Substitutions in a nanobody against a helical face of a NIPSNAP protein

A helical surface rich in alanine, glycine and serine offers a binder few large side chains to grip, and its acidic residues cannot be shielded from water without cost. That was the problem posed by this site on a NIPSNAP domain-containing protein from Burkholderiaceae. All structures and outcomes here were predicted by a model, and none was tested experimentally.

The target sequence: MEHIFIELWKFKDSWKNAGVDVRTQYVENLLPALQGLLSAGIEIVAWGYNDPGMDRRADYDAFGVYRMPNRALFDEFQKAVAGSGWYDYFEHVNAGGTLVSPPDMLRQHIQLVMPGAAPGSGN

The starting nanobody: QVQLVETGGGLVQPGGSLRLSCTASGFTDSNGMAHWVRQAPGKGLEWLSGIFASGSIGFYADSVKGRFTISRDNAKNTLYLQMNSLQPDDTAVYFCAKFGRVPGEPPQMYWGQGTQVTVSS

Structure prediction before any mutation:
């Protein structure tokens, strides 16, 4: 079952204060991991900078949106990010899960269906 | 002292098989993604395969998909590459690479010294 994964990140002082050579080496070392994610079937829908003028803006600098083909990759991606040392350099939050159609979402809001309450929810 | 050591290379005939191993030592955390990369004579680096931290999912470049299988044994800090149906074009130095963390240092990619694989009739 397809999952959407959304991440937001913000530069820490550790990243801002690293030299260009340190930042370059870290990014270059991520390239094999990025190739691996794409080869596993993870789709990068978008990366972007968080618009500074947004109403109700999240206090983060950048975002990434991904399609995950299944729950296993959704879970493994989170471990991969943690294991890469990303959190040493970036404040980071995640959102995501399985998809709900707009009509079903609105009906569920009316019925006050709570996240994570459904028995036998997806795989 | 962080170290990655590849073993299992050698000479094999076309159609043959080899199993490469990469043993990691000196890391405080063995849970990063790990990869196999090769360099053919006179060519640049070619990424071949990677594996997620748990070892549950491996992924592959199209050039080796179906012929190569990556696995890992986290208890032994060892990464494996089973290579089947080898052809002369697979001749290269094979490296393992692992993203790792050492206290007091920035996270970085560590590379092994490489092991030679030669496929020749």
């Amino acid at each position: 079952m397809e999952h959407i994964f959304i991440e937001l990140w913000k530069f820490k002082d550790s990243w801002k204060n690293a030299g260009v050579d340190v930042r370059t080496q870290y990014v270059e070392n991520l390239l094999p991991a990025l190739q691996g994610l794409l080869s596993a079937g993870i789709e990068i829908v978008a990366w972007g900078y968080n618009d500074p003028g947004m109403d109700r803006r999240a206090d983060y600098d950048a975002f990434g949106v991904y399609r995950m083909p299944n729950r296993a990759l959704f879970d493994e991606f989170q471990k991969a990010v943690a294991g890469s040392g990303w959190y040493d350099y970036f404040e980071h939050v995640n959102a995501g899960g399985t998809l709900v159609s707009p009509p079903d979402m609105l009906r569920q809001h009316i019925q006050l269906v709570m996240p994570g309450a459904a028995p036998g929810s997806g795989n | 002292q962080v170290q990655l050591v590849e073993t299992g290379g050698g000479l094999v005939q076309p159609g043959g098989s080899l199993r490469l191993s990469c043993t990691a030592s000196g890391f405080t955390d063995s849970n990063g993604m790990a990869h196999w990369v090769r360099q053919a004579p006179g060519k640049g680096l070619e990424w071949l395969s990677g594996i997620f931290a748990s070892g549950s999912i491996g992924f592959y470049a199209d050039s080796v998909k179906g012929r190569f299988t990556i696995s890992r044994d986290n208890a032994k800090n060892t990464l494996y590459l089973q290579m089947n149906s080898l052809q002369p074009d697979d001749t290269a130095v094979y490296f393992c690479a692992k993203f790792g963390r050492v206290p007091g240092e920035p996270p970085q990619m560590y590379w092994g010294q490489g092991t030679q694989v030669t496929v020749s009739s």

Numbering runs sequentially along each chain rather than by an antibody scheme, and residues belong to the nanobody unless marked as the target's. Each mutant was made from, and compared with, the best design so far, called the baseline.

The first mutant, M33→K, replaced a CDR1 methionine that lay against target A33 and A80. It came out behind in the prediction and could not be placed reliably on the target. Two alanine methyl groups presumably offered nothing to compensate a lysine's charge.

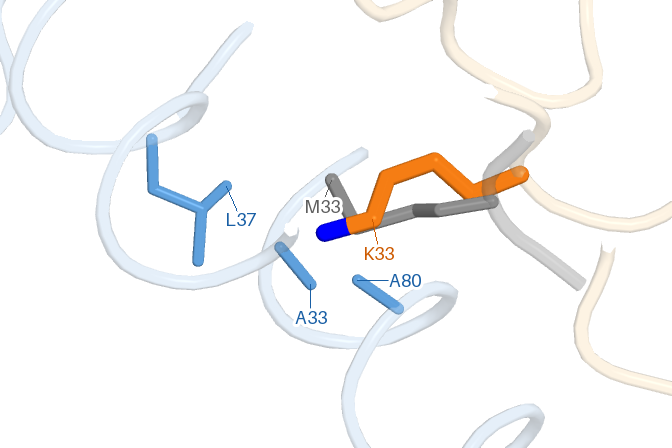
M33→K near target A33, L37 and A80, with the old side chain gray, the new one orange and target residues blue. Only one of the repeated predictions is pictured each time, with dashes for its possible hydrogen bonds; the discussion ignores those that don't recur across predictions.

In CDR2, F59→M exchanged a ring resting on target G36 and A40. Predicted affinity increased greatly, and this became the baseline. Methionine touched the same residues, while F52 lost its contact with target A40. The contacts alone did not explain the gain, though a flexible chain may have followed the helix better than a rigid ring.

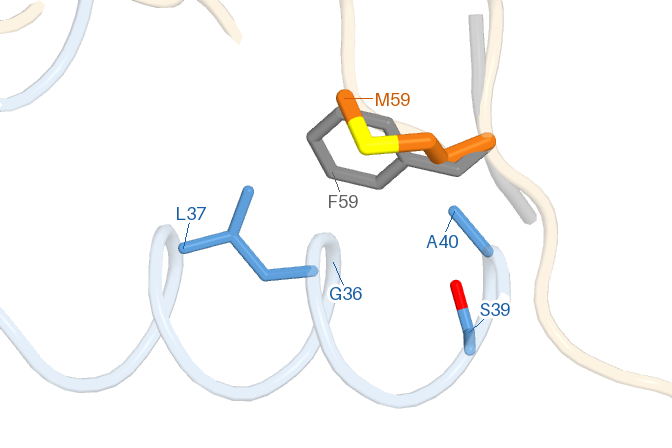
F59→M beside target G36, L37, S39 and A40.

H35→Y altered a CDR1 histidine that touched target P32. Computed binding went down sharply. Tyrosine reached both target P32 and A33, so contact was not lacking; more likely the larger ring crowded a tight space.

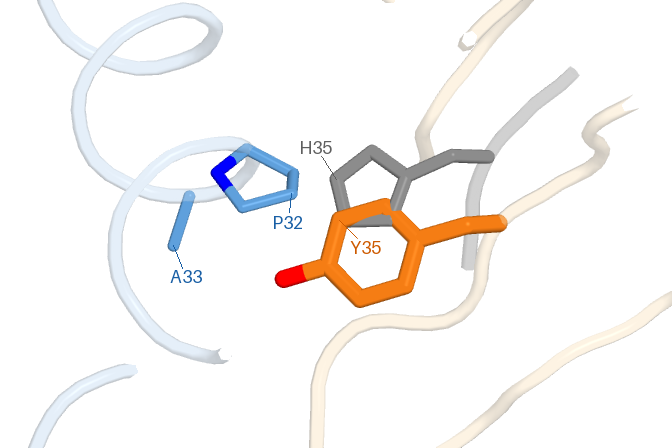
H35→Y with target P32 and A33.

In CDR3, P107→V replaced a proline lying on target G85. The mutant scored above the baseline and took its place. Valine covered target S84 and G85, and its backbone hydrogen-bonded to target D88, plausibly using the amide hydrogen that proline lacks. Elsewhere, S30 gained a hydrogen bond to the backbone of target G83, M33 reached target L37, and F99 lost target N29.

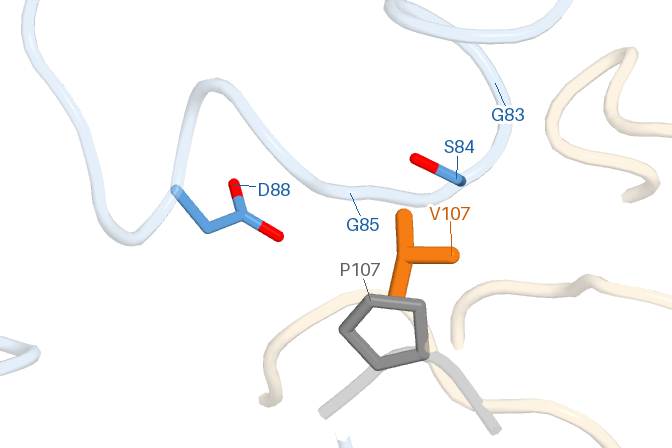
P107→V alongside target G83, S84, G85 and D88.

S30→Q + F99→E + M109→L changed residues that met target G83, S84 and N29, respectively. Predicted affinity increased, and all three were carried forward. Q30 had no lasting partner, E99 stayed on target S84, and L109 spanned target N29 and P32. M33 lost target L37, P106 left target Y89, and W111 gave up a hydrogen bond to target N29. Leucine's added nonpolar contact may have helped, but the credit could not be assigned to any one substitution.

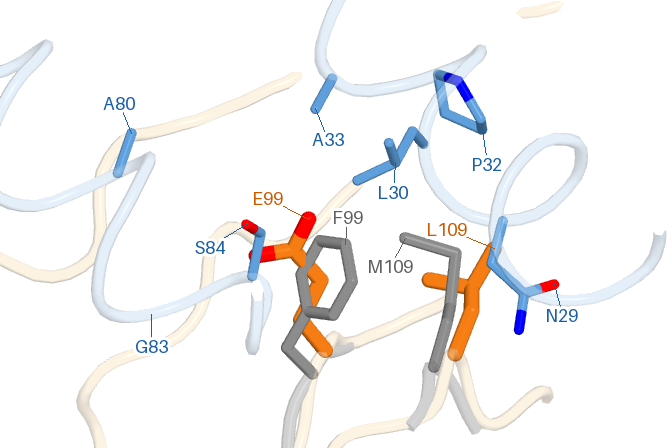
F99→E + M109→L among target residues including N29, P32 and S84.

L109→T then put a small polar residue where leucine met target N29 and P32. It scored below the baseline. Threonine kept target N29 and hydrogen-bonded to its backbone, which apparently did not repay the loss of target P32.

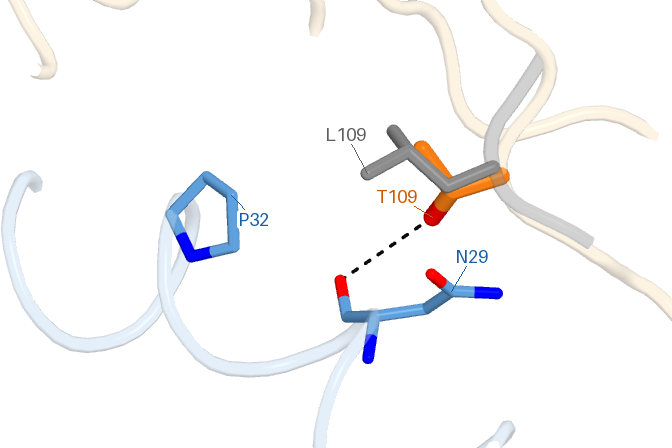
L109→T next to target N29 and P32.

N31→R changed a CDR1 asparagine that only grazed target K79 and G83. Computed binding was essentially unchanged, and the baseline stood. Arginine remained just as peripheral, probably with its charge out in solvent.

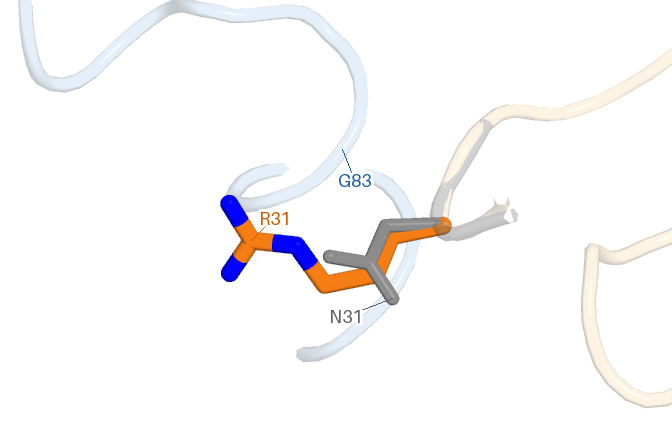
N31→R near target G83.

With L109→V, the leucine on target N29 and P32 gave way to a shorter hydrocarbon. Predicted affinity decreased. Like threonine, valine held target N29 but missed the proline, suggesting that nonpolar character was insufficient without reach.

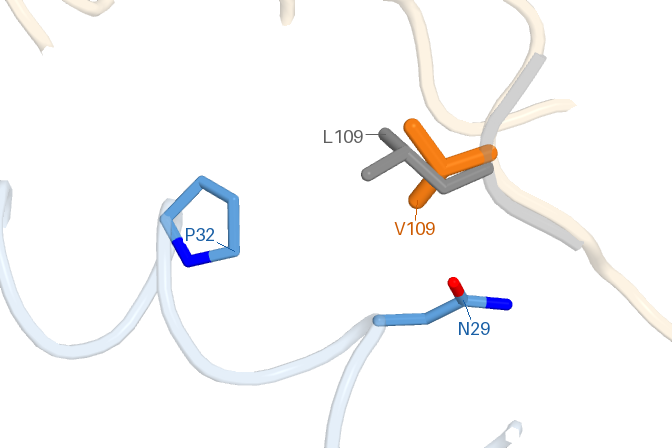
L109→V with target N29 and P32.

G32→Y + S54→D + E99→W replaced a glycine skimming target G83, a serine hydrogen-bonded to target E76, and the glutamate on target S84. This mutant came out far behind in the prediction. Y32 settled against target G83 and W99 against target Y26, N29, L30 and S84, but D54 put a negative charge beside target E76, and M33 lost target A80. Repulsion, displacement by the large rings, or both could have been responsible.

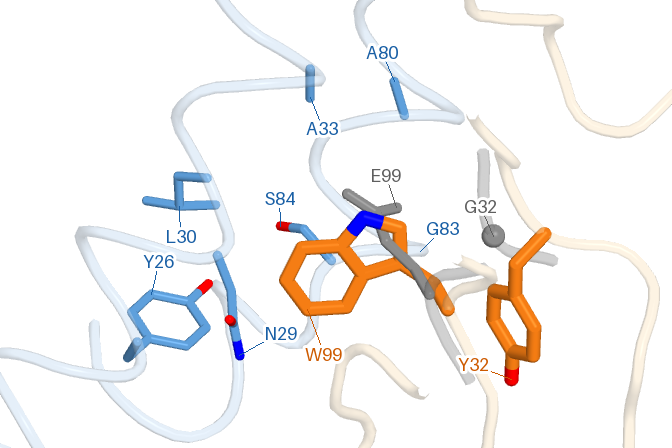
G32→Y + E99→W amid target residues including Y26, N29, L30, G83 and S84.

N31→L made the side chain at the fringe of target K79 and G83 hydrophobic. It scored level with the baseline and was not kept. Leucine made the same glancing contacts and presumably buried little surface.

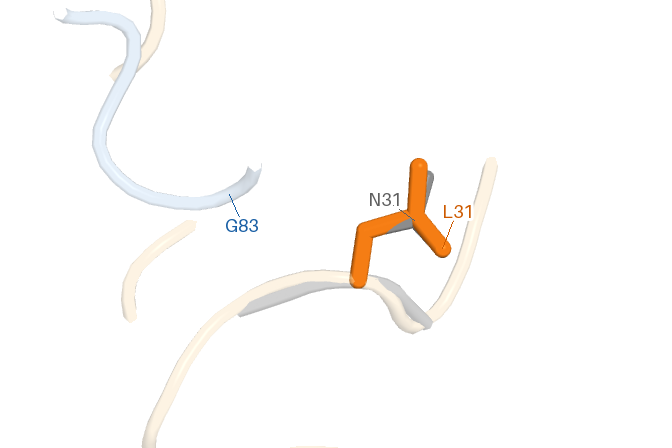
N31→L beside target G83.

M59→T shortened the residue lying over target G36 and A40. Computed binding went down. Threonine retained both, added target S39 and hydrogen-bonded to the backbone of target G36, while F52 regained target A40. However, H35 lost a contact it had by then with target A33, and S56 lost its hydrogen bond to target E76. A local gain may thus have shifted the wider interface unfavorably.

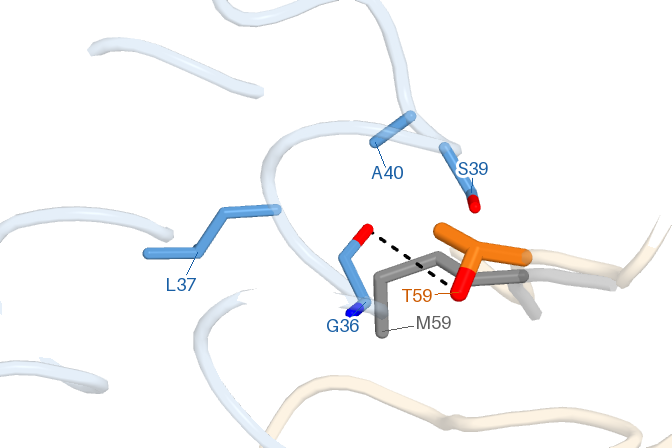
M59→T against target G36, L37, S39 and A40.

N31→Q lengthened the amide that brushed target K79 and G83. Predicted affinity hardly moved, so asparagine stayed. Glutamine engaged those residues no more closely, as expected for a position on the rim.

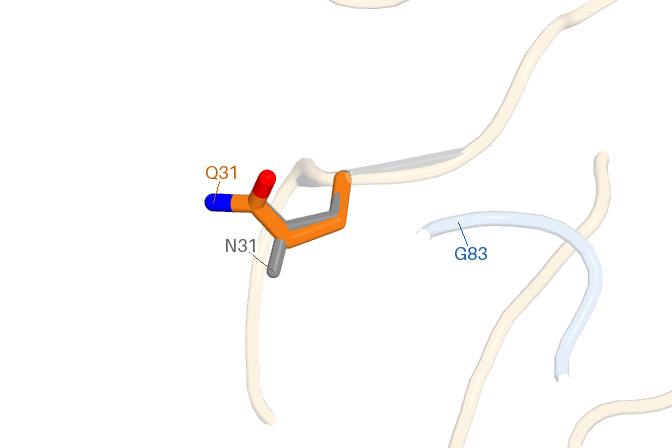
N31→Q with target G83.

L109→H introduced a polar ring in place of the leucine contacting target N29 and P32. The mutant scored far below the baseline. Histidine touched target Y26 and N29, and P106 picked up target D88, but position 109 again lost target P32. Partly burying the imidazole may have added to that cost.

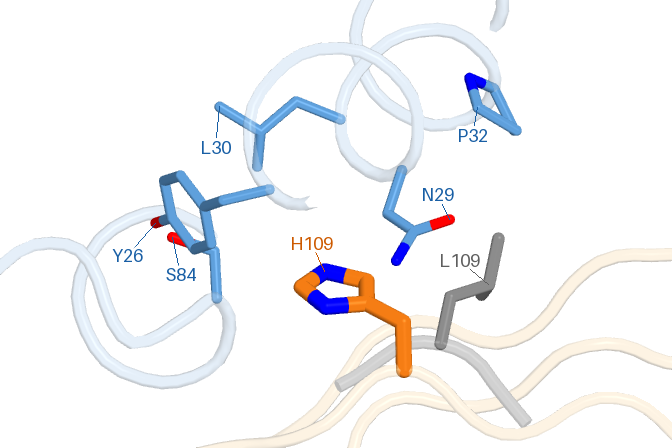
L109→H among target Y26, N29, L30, P32 and S84.

M33→F + H35→V + P106→R changed the methionine on target A33 and A80, the histidine on target P32 and A33, and a proline loosely adjoining target D88 and Y89. Computed binding went down steeply, and no dependable arrangement of the complex emerged. Reshaping two neighboring CDR1 contacts could have spoiled the fit, although the arginine could not be excluded as a cause.

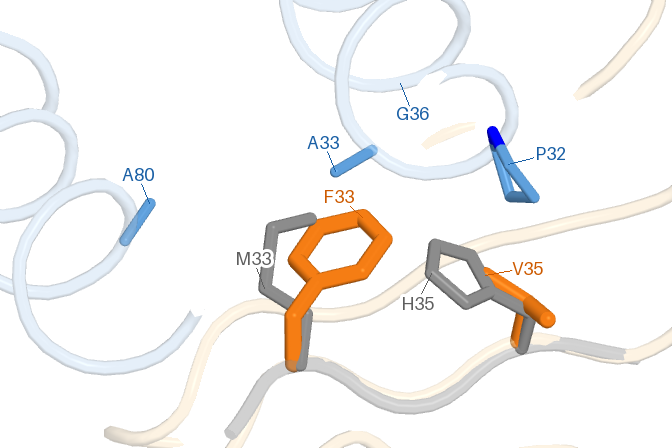
M33→F + H35→V near target P32, A33, G36 and A80.

In F52→Y + I57→P + R101→Q, the original phenylalanine sat among target L37, L73, E76 and A80, the isoleucine touched target A72 and L73, and the arginine formed a salt bridge with target D88. Predicted affinity decreased greatly, leaving the placement too uncertain to read contacts from. A hydroxyl in a largely nonpolar patch, a proline constraining CDR2 and the removal of a charge pair were all plausible, inseparable causes.

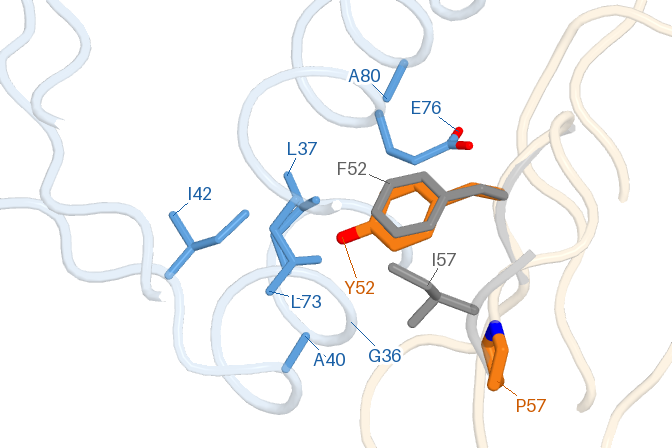
F52→Y + I57→P laid onto the baseline pose, with target residues including L37, L73, E76 and A80.

N31→D + S56→D + M59→F replaced the asparagine bordering target K79 and G83, a serine hydrogen-bonded to target E76, and the methionine on target G36 and A40. The combination came out behind in the prediction. D31 stayed peripheral, D56 brought like charge close to target E76, and F59 touched target G36, S39 and A40, while H35 lost target A33. Restoring phenylalanine reversed an earlier gain and probably contributed, as repulsion may have.

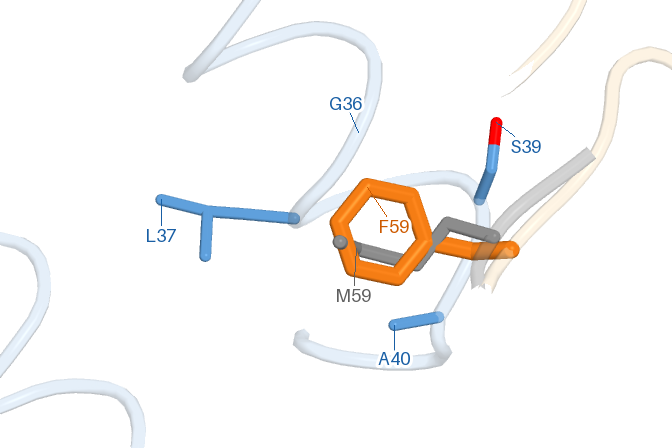
M59→F beside target G36, L37, S39 and A40.

The best design overall carried S30→Q + F59→M + F99→E + P107→V + M109→L. It scored far above the start, with a confidently predicted interface.

Its sequence: QVQLVETGGGLVQPGGSLRLSCTASGFTDQNGMAHWVRQAPGKGLEWLSGIFASGSIGMYADSVKGRFTISRDNAKNTLYLQMNSLQPDDTAVYFCAKEGRVPGEPVQLYWGQGTQVTVSS

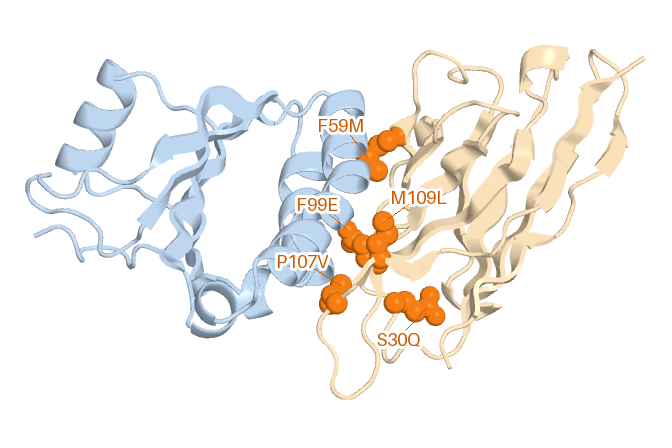
The whole final complex, with the target pale blue, the nanobody pale orange and side chains that differ from the start as orange spheres.

Taken together, the predictions favored nonpolar side chains sized to the target's small helical residues: M33 on target A33 and A80, flexible M59 over target G36 and A40, and L109 reaching target P32 as well as target N29. H35 and framework W47 also met the helix around target P32, while F52 and I57 covered the patch around target L73. At 107, valine was preferred to proline, perhaps for its backbone hydrogen bond.

The target's acids were met by complementary partners, with S54 and S56 hydrogen-bonding to target E76 and R101 pairing with target D88, although these three were changed only in combinations. Position 31 was indifferent to the single substitutions tried, and the separate worth of Q30 and E99 remained unknown. The predictions argued against lysine at 33, tyrosine at 35, phenylalanine or threonine at 59, short or polar residues at 109 and, less certainly, carboxylates beside target E76. An extra contact or hydrogen bond was no assurance of better computed binding when it came at the expense of the existing fit.